Substitutions in a nanobody against the osmotically inducible protein OsmC

The nanobody covered a mostly helical surface of OsmC from Bacteroidota, where lysines and arginines lie among hydrophobic side chains. All structures and effects on binding described here came from computation, and none was measured.

Target sequence: MEVIVSAAIQQEPYETKVQARQHTITTDEPIALGGKDKGMNPFELLAASLATCTAATLKMYVDRKKWQVEEIHVEVKVNYNKAEAFTNMDRKISFSAPQLSTEQKESLYGIANRCPVHKLLEGQIGITTIIQS

Starting nanobody: QVKLEESGGGLVQAGGSLRLSCAASGSISRLLLIGWFRQAPGKEREFVADIFLDNGRTYYADSVKGRFTIYRDNYKNTVYLQMNSLKPEDTAVYYCNAVDDWTFVDYWGQGTQVTVSS

Predicted complex (target, then binder):
């Protein structure tokens, strides 16, 4: 499976136009970091990829079981330790379904750990770079 | 592609037992889970049980807990549903289901009829 995303930045720091298929978003940096705060920054996009993948995976499983869940909320906190070259990602999941049993919650915990982005992030990642003239 | 082949359905008296089998073939290295659903006439398809292929954890619908056991053959990509203490309300077409680990696409078998007579 292949996904292609393009990002283009011009003279303005750091508004960046991002495209995948027919969809576009804008990314930027907060004002305190020299941007104009017109969109999420790169680390926020990384966190968002895990958060949305988790939510979609849980939604699939909840619907498969016909469990009564109105909302699935996912928060991802990313902590990068530059000195140790280590990144920690803390994921919090909550449900608008107070009647979920302990067994149901354990099942949802297990399936959250199996979302594709989670597995990708825990695997080996190779990055190759080509500069084209 | 993943291909699922079910077997083991049939007619059984109430209180009896059957074992269903689901053999998976094709691009099976990327399956997350294999499970069973059933559909009785005039009713919606409902979840019965599944088993995760990485760690063997199992989950059951409340209506079958204690009576049905899902398990896999460690040498083959075959999953079994042992159905004990069968009741007339267990009468349904039973479908094997598998879920892709990366895309979460569902694969379905053709179904096998289980009929429990009183």
């Amino acid at each position: 499976m292949e996904v292609i995303v393009s990002a283009a930045i011009q003279q303005e720091p750091y508004e960046t136009k991002v495209q995948a298929r027919q969809h576009t978003i804008t990314t930027d940096e907060p004002i305190a970091l020299g941007g104009k705060d017109k969109g999420m920054n790169p680390f926020e996009l990384l966190a968002a990829s895990l958060a949305t993948c988790t939510a979609a995976t849980l939604k699939m499983y909840v619907d498969r079981k016909k469990w009564q869940v109105e909302e699935i909320h996912v928060e991802v906190k990313v902590n990068y330790n530059k000195a140790e070259a280590f990144t920690n990602m803390d994921r919090k999941i909550s449900f608008s379904a107070p009647q979920l049993s302990t067994e149901q919650k354990e099942s949802l915990y297990g399936i959250a750990n199996r979302c594709p982005v989670h597995k990708l992030l825990e695997g080996q990642i190779g990055i190759t770079t080509i500069i084209q003239s | 592609q993943v291909k699922l082949e079910e077997s083991g359905g049939g007619l059984v008296q109430a209180g009896g037992s059957l074992r269903l089998s689901c053999a998976a073939s094709g691009s099976i290295s990327r399956l997350l889970l294999i499970g069973w659903f059933r559909q009785a006439p005039g009713k919606e398809r409902e979840f019965v049980a599944d088993i995760f292929l990485d760690n063997g954890r199992t989950y059951y619908a409340d209506s079958v807990k204690g009576r049905f056991t899902i398990y896999r053959d460690n040498y083959k990509n075959t999953v079994y549903l042992q159905m004990n203490s069968l009741k007339p309300e267990d009468t349904a077409v039973y479908y094997c289901n598998a879920v892709d680990d990366w895309t979460f696409v569902d694969y379905w078998g053709q179904g096998t009829q289980v009929t429990v007579s009183s």

Residues are numbered sequentially along each chain, without an antibody numbering scheme. Every substitution was made in the binder and judged against the parent sequence, the best design up to that point.

1. F52D/D54E/F104K changed CDR2 and CDR3. Binder F52 had rested on target Y61, I111 and R114, D54 had paired with R114, and F104 had covered T57, M60 and P116. The modelled interaction got stronger, and this became the parent sequence. D52 and E54 both formed salt bridges with target R114, while K104 still touched T57 and M60. A second carboxylate beside the arginine plausibly helped, although the three effects could not be separated.

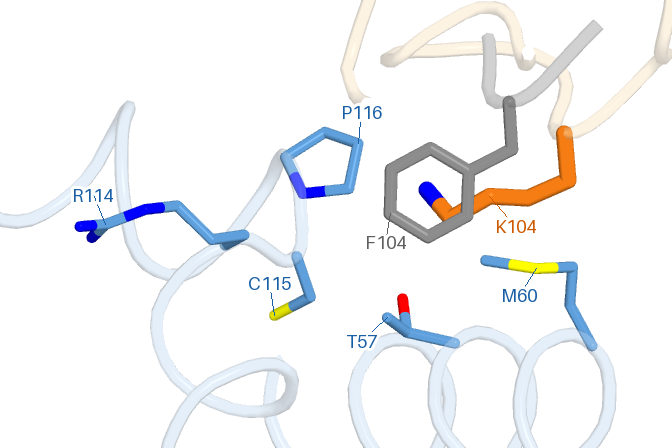
F104K with target T57, M60, R114, C115 and P116, showing the old side chain in gray, the new one in orange and target residues in blue. Dashes in these pictures mark polar contacts in a single prediction; the description keeps to bonds found in a majority of the models.

2. L32N/Y59W/D101N altered all three CDRs. Binder L32 had touched target I111 and R114, Y59 had lain across K65, W67, E103 and S107, and D101 had paired with K119. The combination scored below the parent sequence. No reliable binding geometry emerged, so the loss of a hydrophobic side chain, the larger ring and the missing charge all remained suspects.

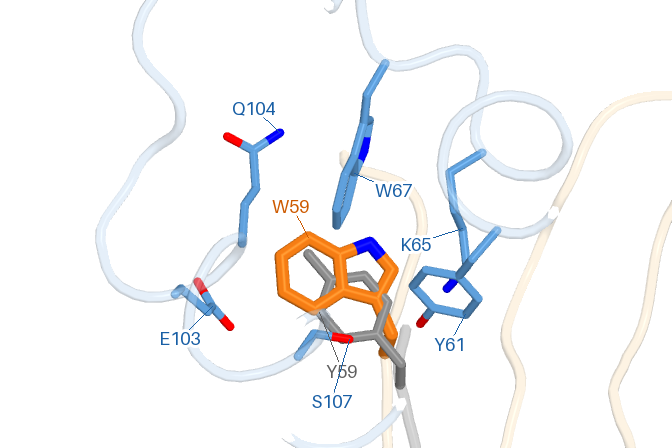
Y59W with target Y61, K65, W67, E103, Q104 and S107.

3. D50W replaced a CDR2 aspartate that formed a salt bridge with target K65. It was predicted to destabilize the complex severely. The binder could not be placed with confidence, probably because a bulky, neutral indole fitted poorly where a small acid had met a positive charge.

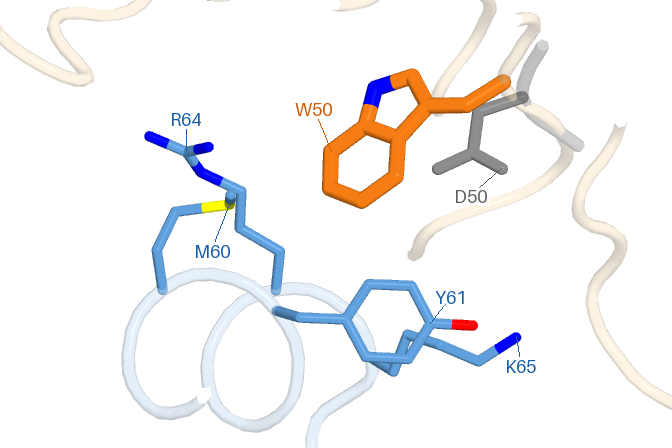
D50W with target M60, Y61, R64 and K65.

4. L53T changed a CDR2 leucine that made no consistent contact with the target. The substitution was computed to be favorable and joined the parent sequence. Binder T53 only grazed target R114, so the contacts did not explain the gain. An effect on the loop between binder D52 and E54 was one possibility.

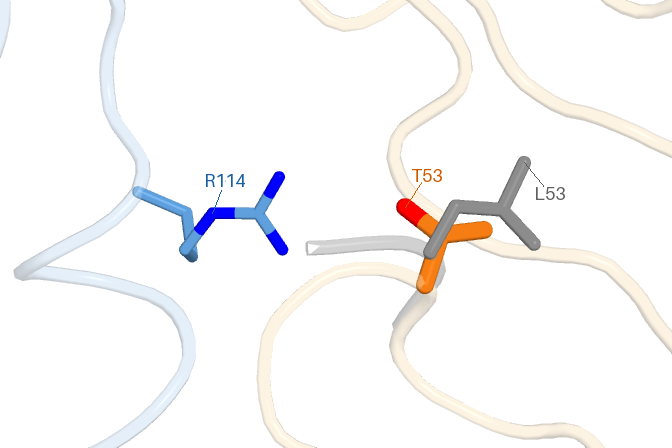
L53T with target R114.

5. D50G/E54Y/Y59E fell entirely within CDR2. Binder D50 had paired with target R64 and K65, E54 with R114, and Y59 had covered K65, W67, E103 and S107. The design scored far below the parent sequence and gave no dependable model of the complex. Removing two acids that faced basic residues, while putting another near target E103, may have spoiled the charge match.

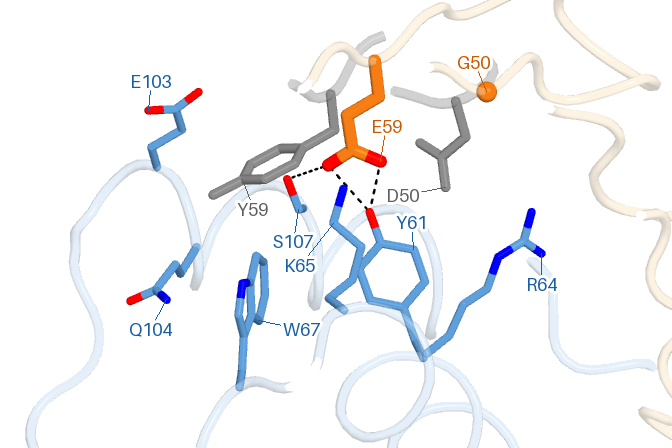
Y59E and D50G with target Y61, R64, K65, W67, E103, Q104 and S107.

6. D52W exchanged one of the acids paired with target R114 for an aromatic residue. The modelled interaction got weaker. Binder W52 settled against target G110 and I111 without the salt bridge, and binder L33 lost touch with I111. The new packing apparently could not replace the ion pair, which supported a role for D52 in trial 1.

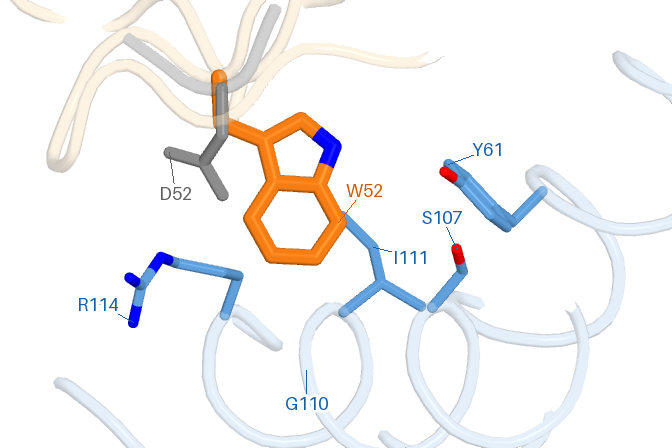
D52W with target Y61, S107, G110, I111 and R114.

7. L33F/D52Y/E54I involved CDR1 and CDR2. Binder L33 had nestled against target Y61, R64 and I111, while D52 and E54 both held R114. The set was computed to be highly unfavorable, and its binding geometry was uncertain. Losing both acids was a likely cause, though crowding by F33 could also have contributed.

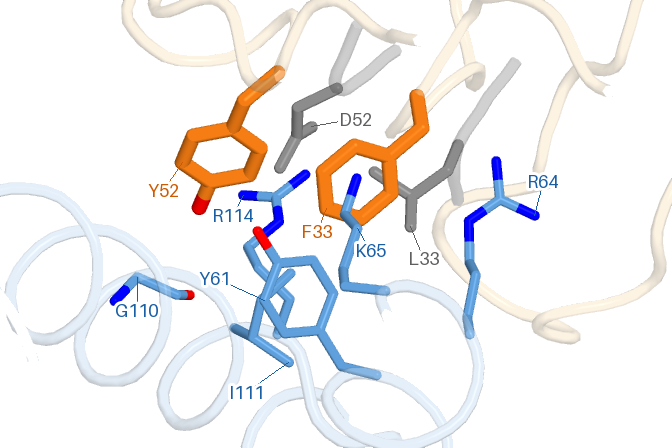
L33F and D52Y with target Y61, R64, K65, G110, I111 and R114.

8. L33I moved the branch point of the leucine touching target Y61, R64 and I111. This variant scored below the parent sequence. Binder I33 no longer reached I111, and binder D106 lost its salt bridge with target R64, although L32 gained a backbone hydrogen bond to R114. Shape seemed to matter even with size and hydrophobicity unchanged.

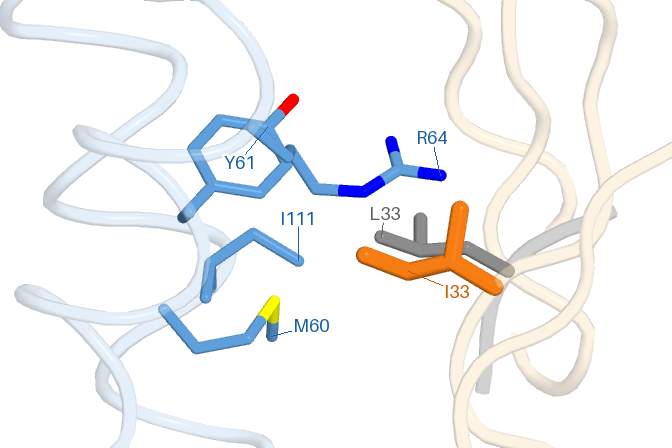
L33I with target M60, Y61, R64 and I111.

9. L32I made the same exchange next door, where the leucine lay against target I111 and R114. The modelled interaction got much weaker. Binder I32 kept only R114, while K104 lost a hydrogen bond to target T57 and D106 lost its pairing with R64. Branching close to the backbone may have disturbed how CDR1 and CDR3 sat together.

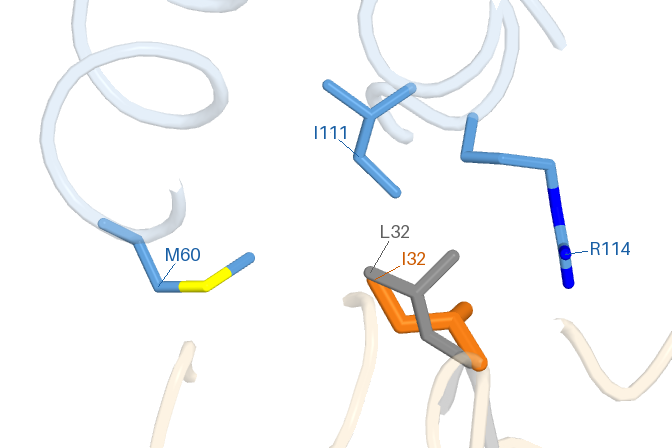
L32I with target M60, I111 and R114.

10. L32F/T53P/K104A changed one position in each CDR. Binder L32 had touched target I111 and R114, T53 had brushed R114, and K104 had lain along T57 and M60, hydrogen bonding to the threonine. Together they were predicted to destabilize the complex greatly. F32 spread onto target T57 and M60, but P53 and A104 made no lasting contacts, and binder L33, V99 and D106 each lost one. The larger ring may have displaced its neighbors, though the proline or alanine could equally have been responsible.

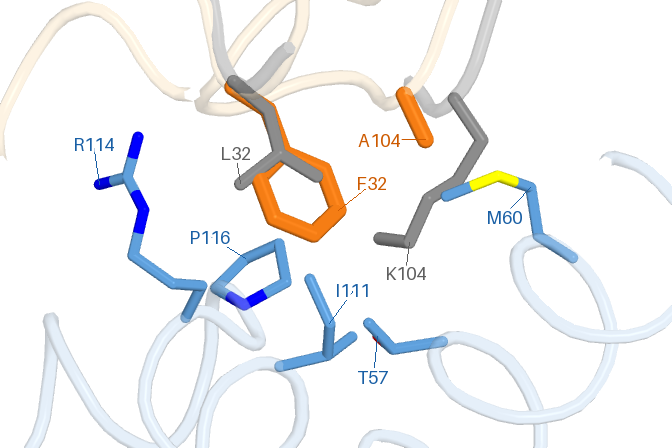
L32F and K104A with target T57, M60, I111, R114 and P116.

11. R57K/Y59N/W102L affected CDR2 and CDR3. Binder R57 had leaned on target S107, Y59 on K65, W67, E103 and S107, and W102 on M1 and L120. The result was computed to be very unfavorable. K57 only skimmed target E106 and S107, N59 hydrogen bonded to Y61 and S107, and L102 touched M1 and P116. Small polar contacts may have been a poor trade for the broad tyrosine ring, although no substitution was isolated.

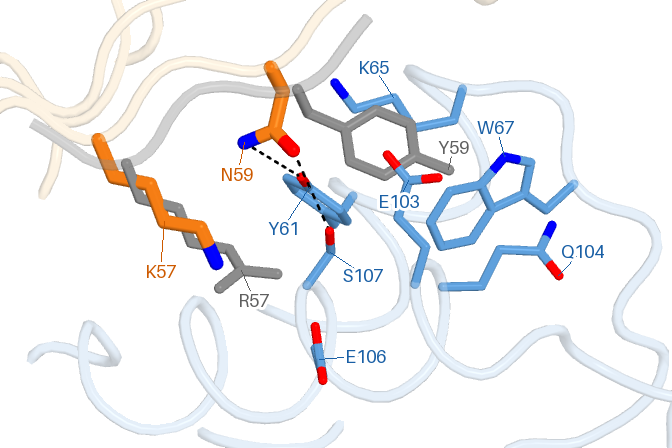
Y59N and R57K with target Y61, K65, W67, E103, Q104, E106 and S107.

12. D101E added a methylene to the CDR3 acid paired with target K119. It was predicted to stabilize the complex and was carried into the parent sequence. Binder E101 formed salt bridges with both target R114 and K119 and also lay against the lysine. The extra reach probably let one carboxylate serve two positive charges.

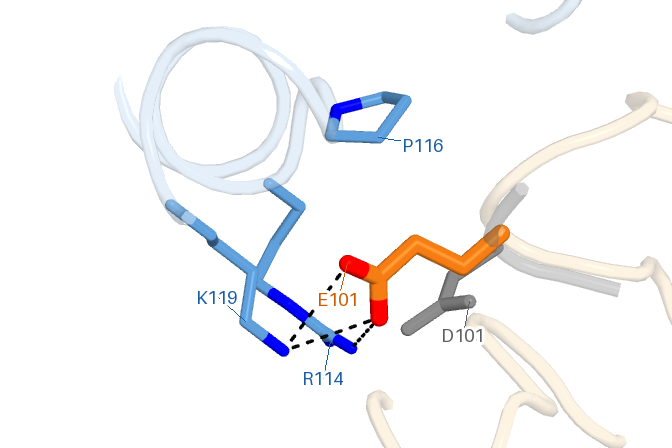
D101E with target R114, P116 and K119.

13. K104D reversed the charge of the binder lysine that touched target T57 and M60 and hydrogen bonded to T57. The modelled interaction became weaker. D104 had no persistent partner on the target. This uncharged patch seemed to need a side chain with enough nonpolar length to cover it.

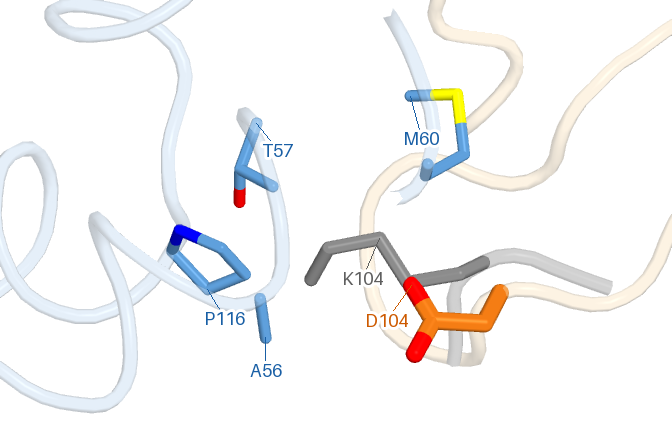
K104D with target A56, T57, M60 and P116.

14. R30S/Y59L/N97R spanned the three CDRs. Binder R30 had lightly touched target M1, Y59 had covered K65, W67, E103 and S107, and N97 had hydrogen bonded to R64. The design scored far below the parent sequence, with no trustworthy placement on the target. Repulsion between binder R97 and target R64 was plausible, as was a cost from losing the tyrosine.

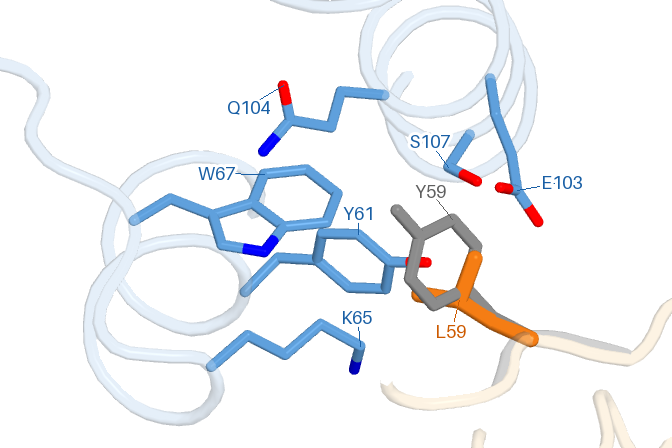
Y59L with target Y61, K65, W67, E103, Q104 and S107.

15. N97T replaced only the asparagine hydrogen bonded to target R64. The change was computed to be unfavorable. Binder T97 kept that bond and V99 gained contact with R64, but L32 lost target I111 and L33 lost R64. The cost may therefore have come indirectly, through looser CDR1 packing.

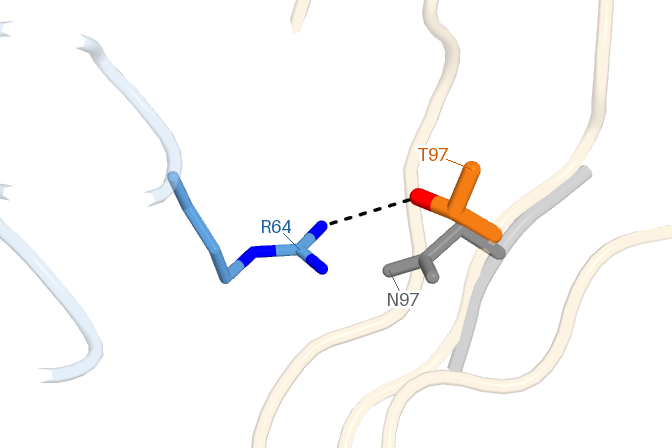
N97T with target R64.

16. W102Y put a smaller ring where the tryptophan had touched target M1, P116 and L120. The variant scored about level with the parent sequence and was not adopted. Binder Y102 retained only P116, and a like-charge encounter between binder D62 and target E103 disappeared. Either these changes offset each other or the lost contacts mattered little.

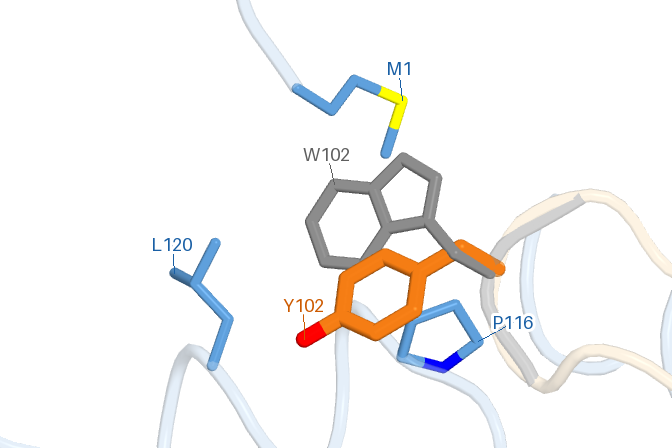
W102Y with target M1, P116 and L120.

17. L31Y enlarged a CDR1 residue that had only fleeting contact with target R114. The modelled interaction was essentially unchanged, and the parent sequence stayed. Binder Y31 remained just as peripheral. K104 lost its hydrogen bond to target T57, suggesting that this bond was not essential.

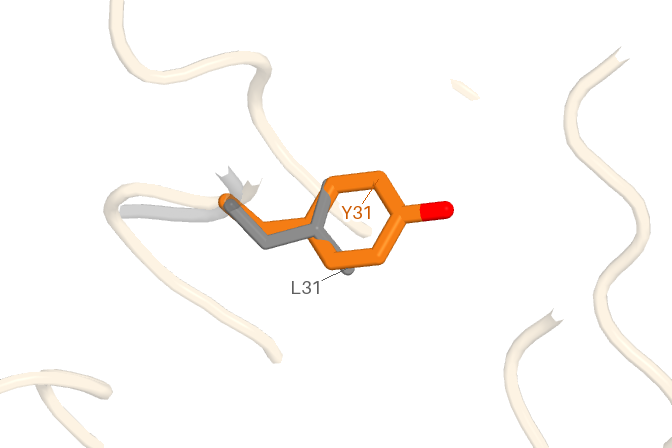
L31Y, with no target residue near enough to be drawn.

The best design carried F52D/L53T/D54E/D101E/F104K. It scored far above the starting nanobody, although confidence in its predicted interface was only moderate.

Final nanobody: QVKLEESGGGLVQAGGSLRLSCAASGSISRLLLIGWFRQAPGKEREFVADIDTENGRTYYADSVKGRFTIYRDNYKNTVYLQMNSLKPEDTAVYYCNAVDEWTKVDYWGQGTQVTVSS

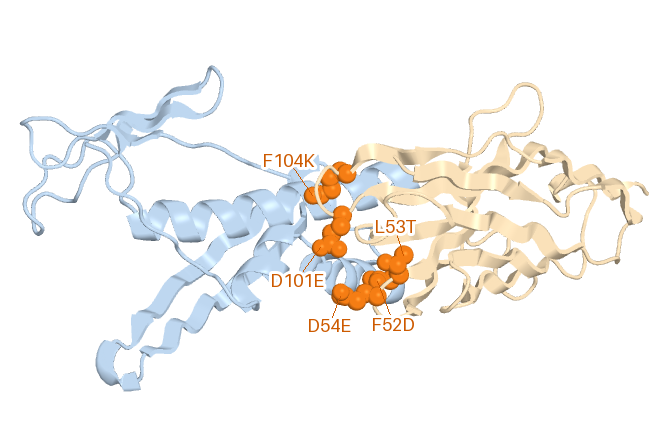
The final complex, with the target in pale blue, the binder in pale orange and side chains that differ from the start as orange spheres.

Overall, the predictions favored acids aimed at the target's basic residues. Binder D52, E54 and E101 surrounded target R114, and both glutamates also reached K119. Binder D50 and D106, with neutral N97, engaged target R64, and D50 also paired with target K65. Framework salt bridges, left untested, joined binder E44 to target K66 and binder K65 to target E103.

Between these charges, the models preferred leucine at binder positions 32 and 33 against target I111, a long side chain at 104 over target T57 and M60, and threonine over leucine at 53. Binder Y59 looked worth keeping, although it was never replaced alone. Positions 31 and 102 tolerated tyrosine. The predictions argued against tryptophan at 50 or 52, isoleucine at 32 or 33, threonine at 97, and a short acid at 104, where the target offered no positive charge to meet it.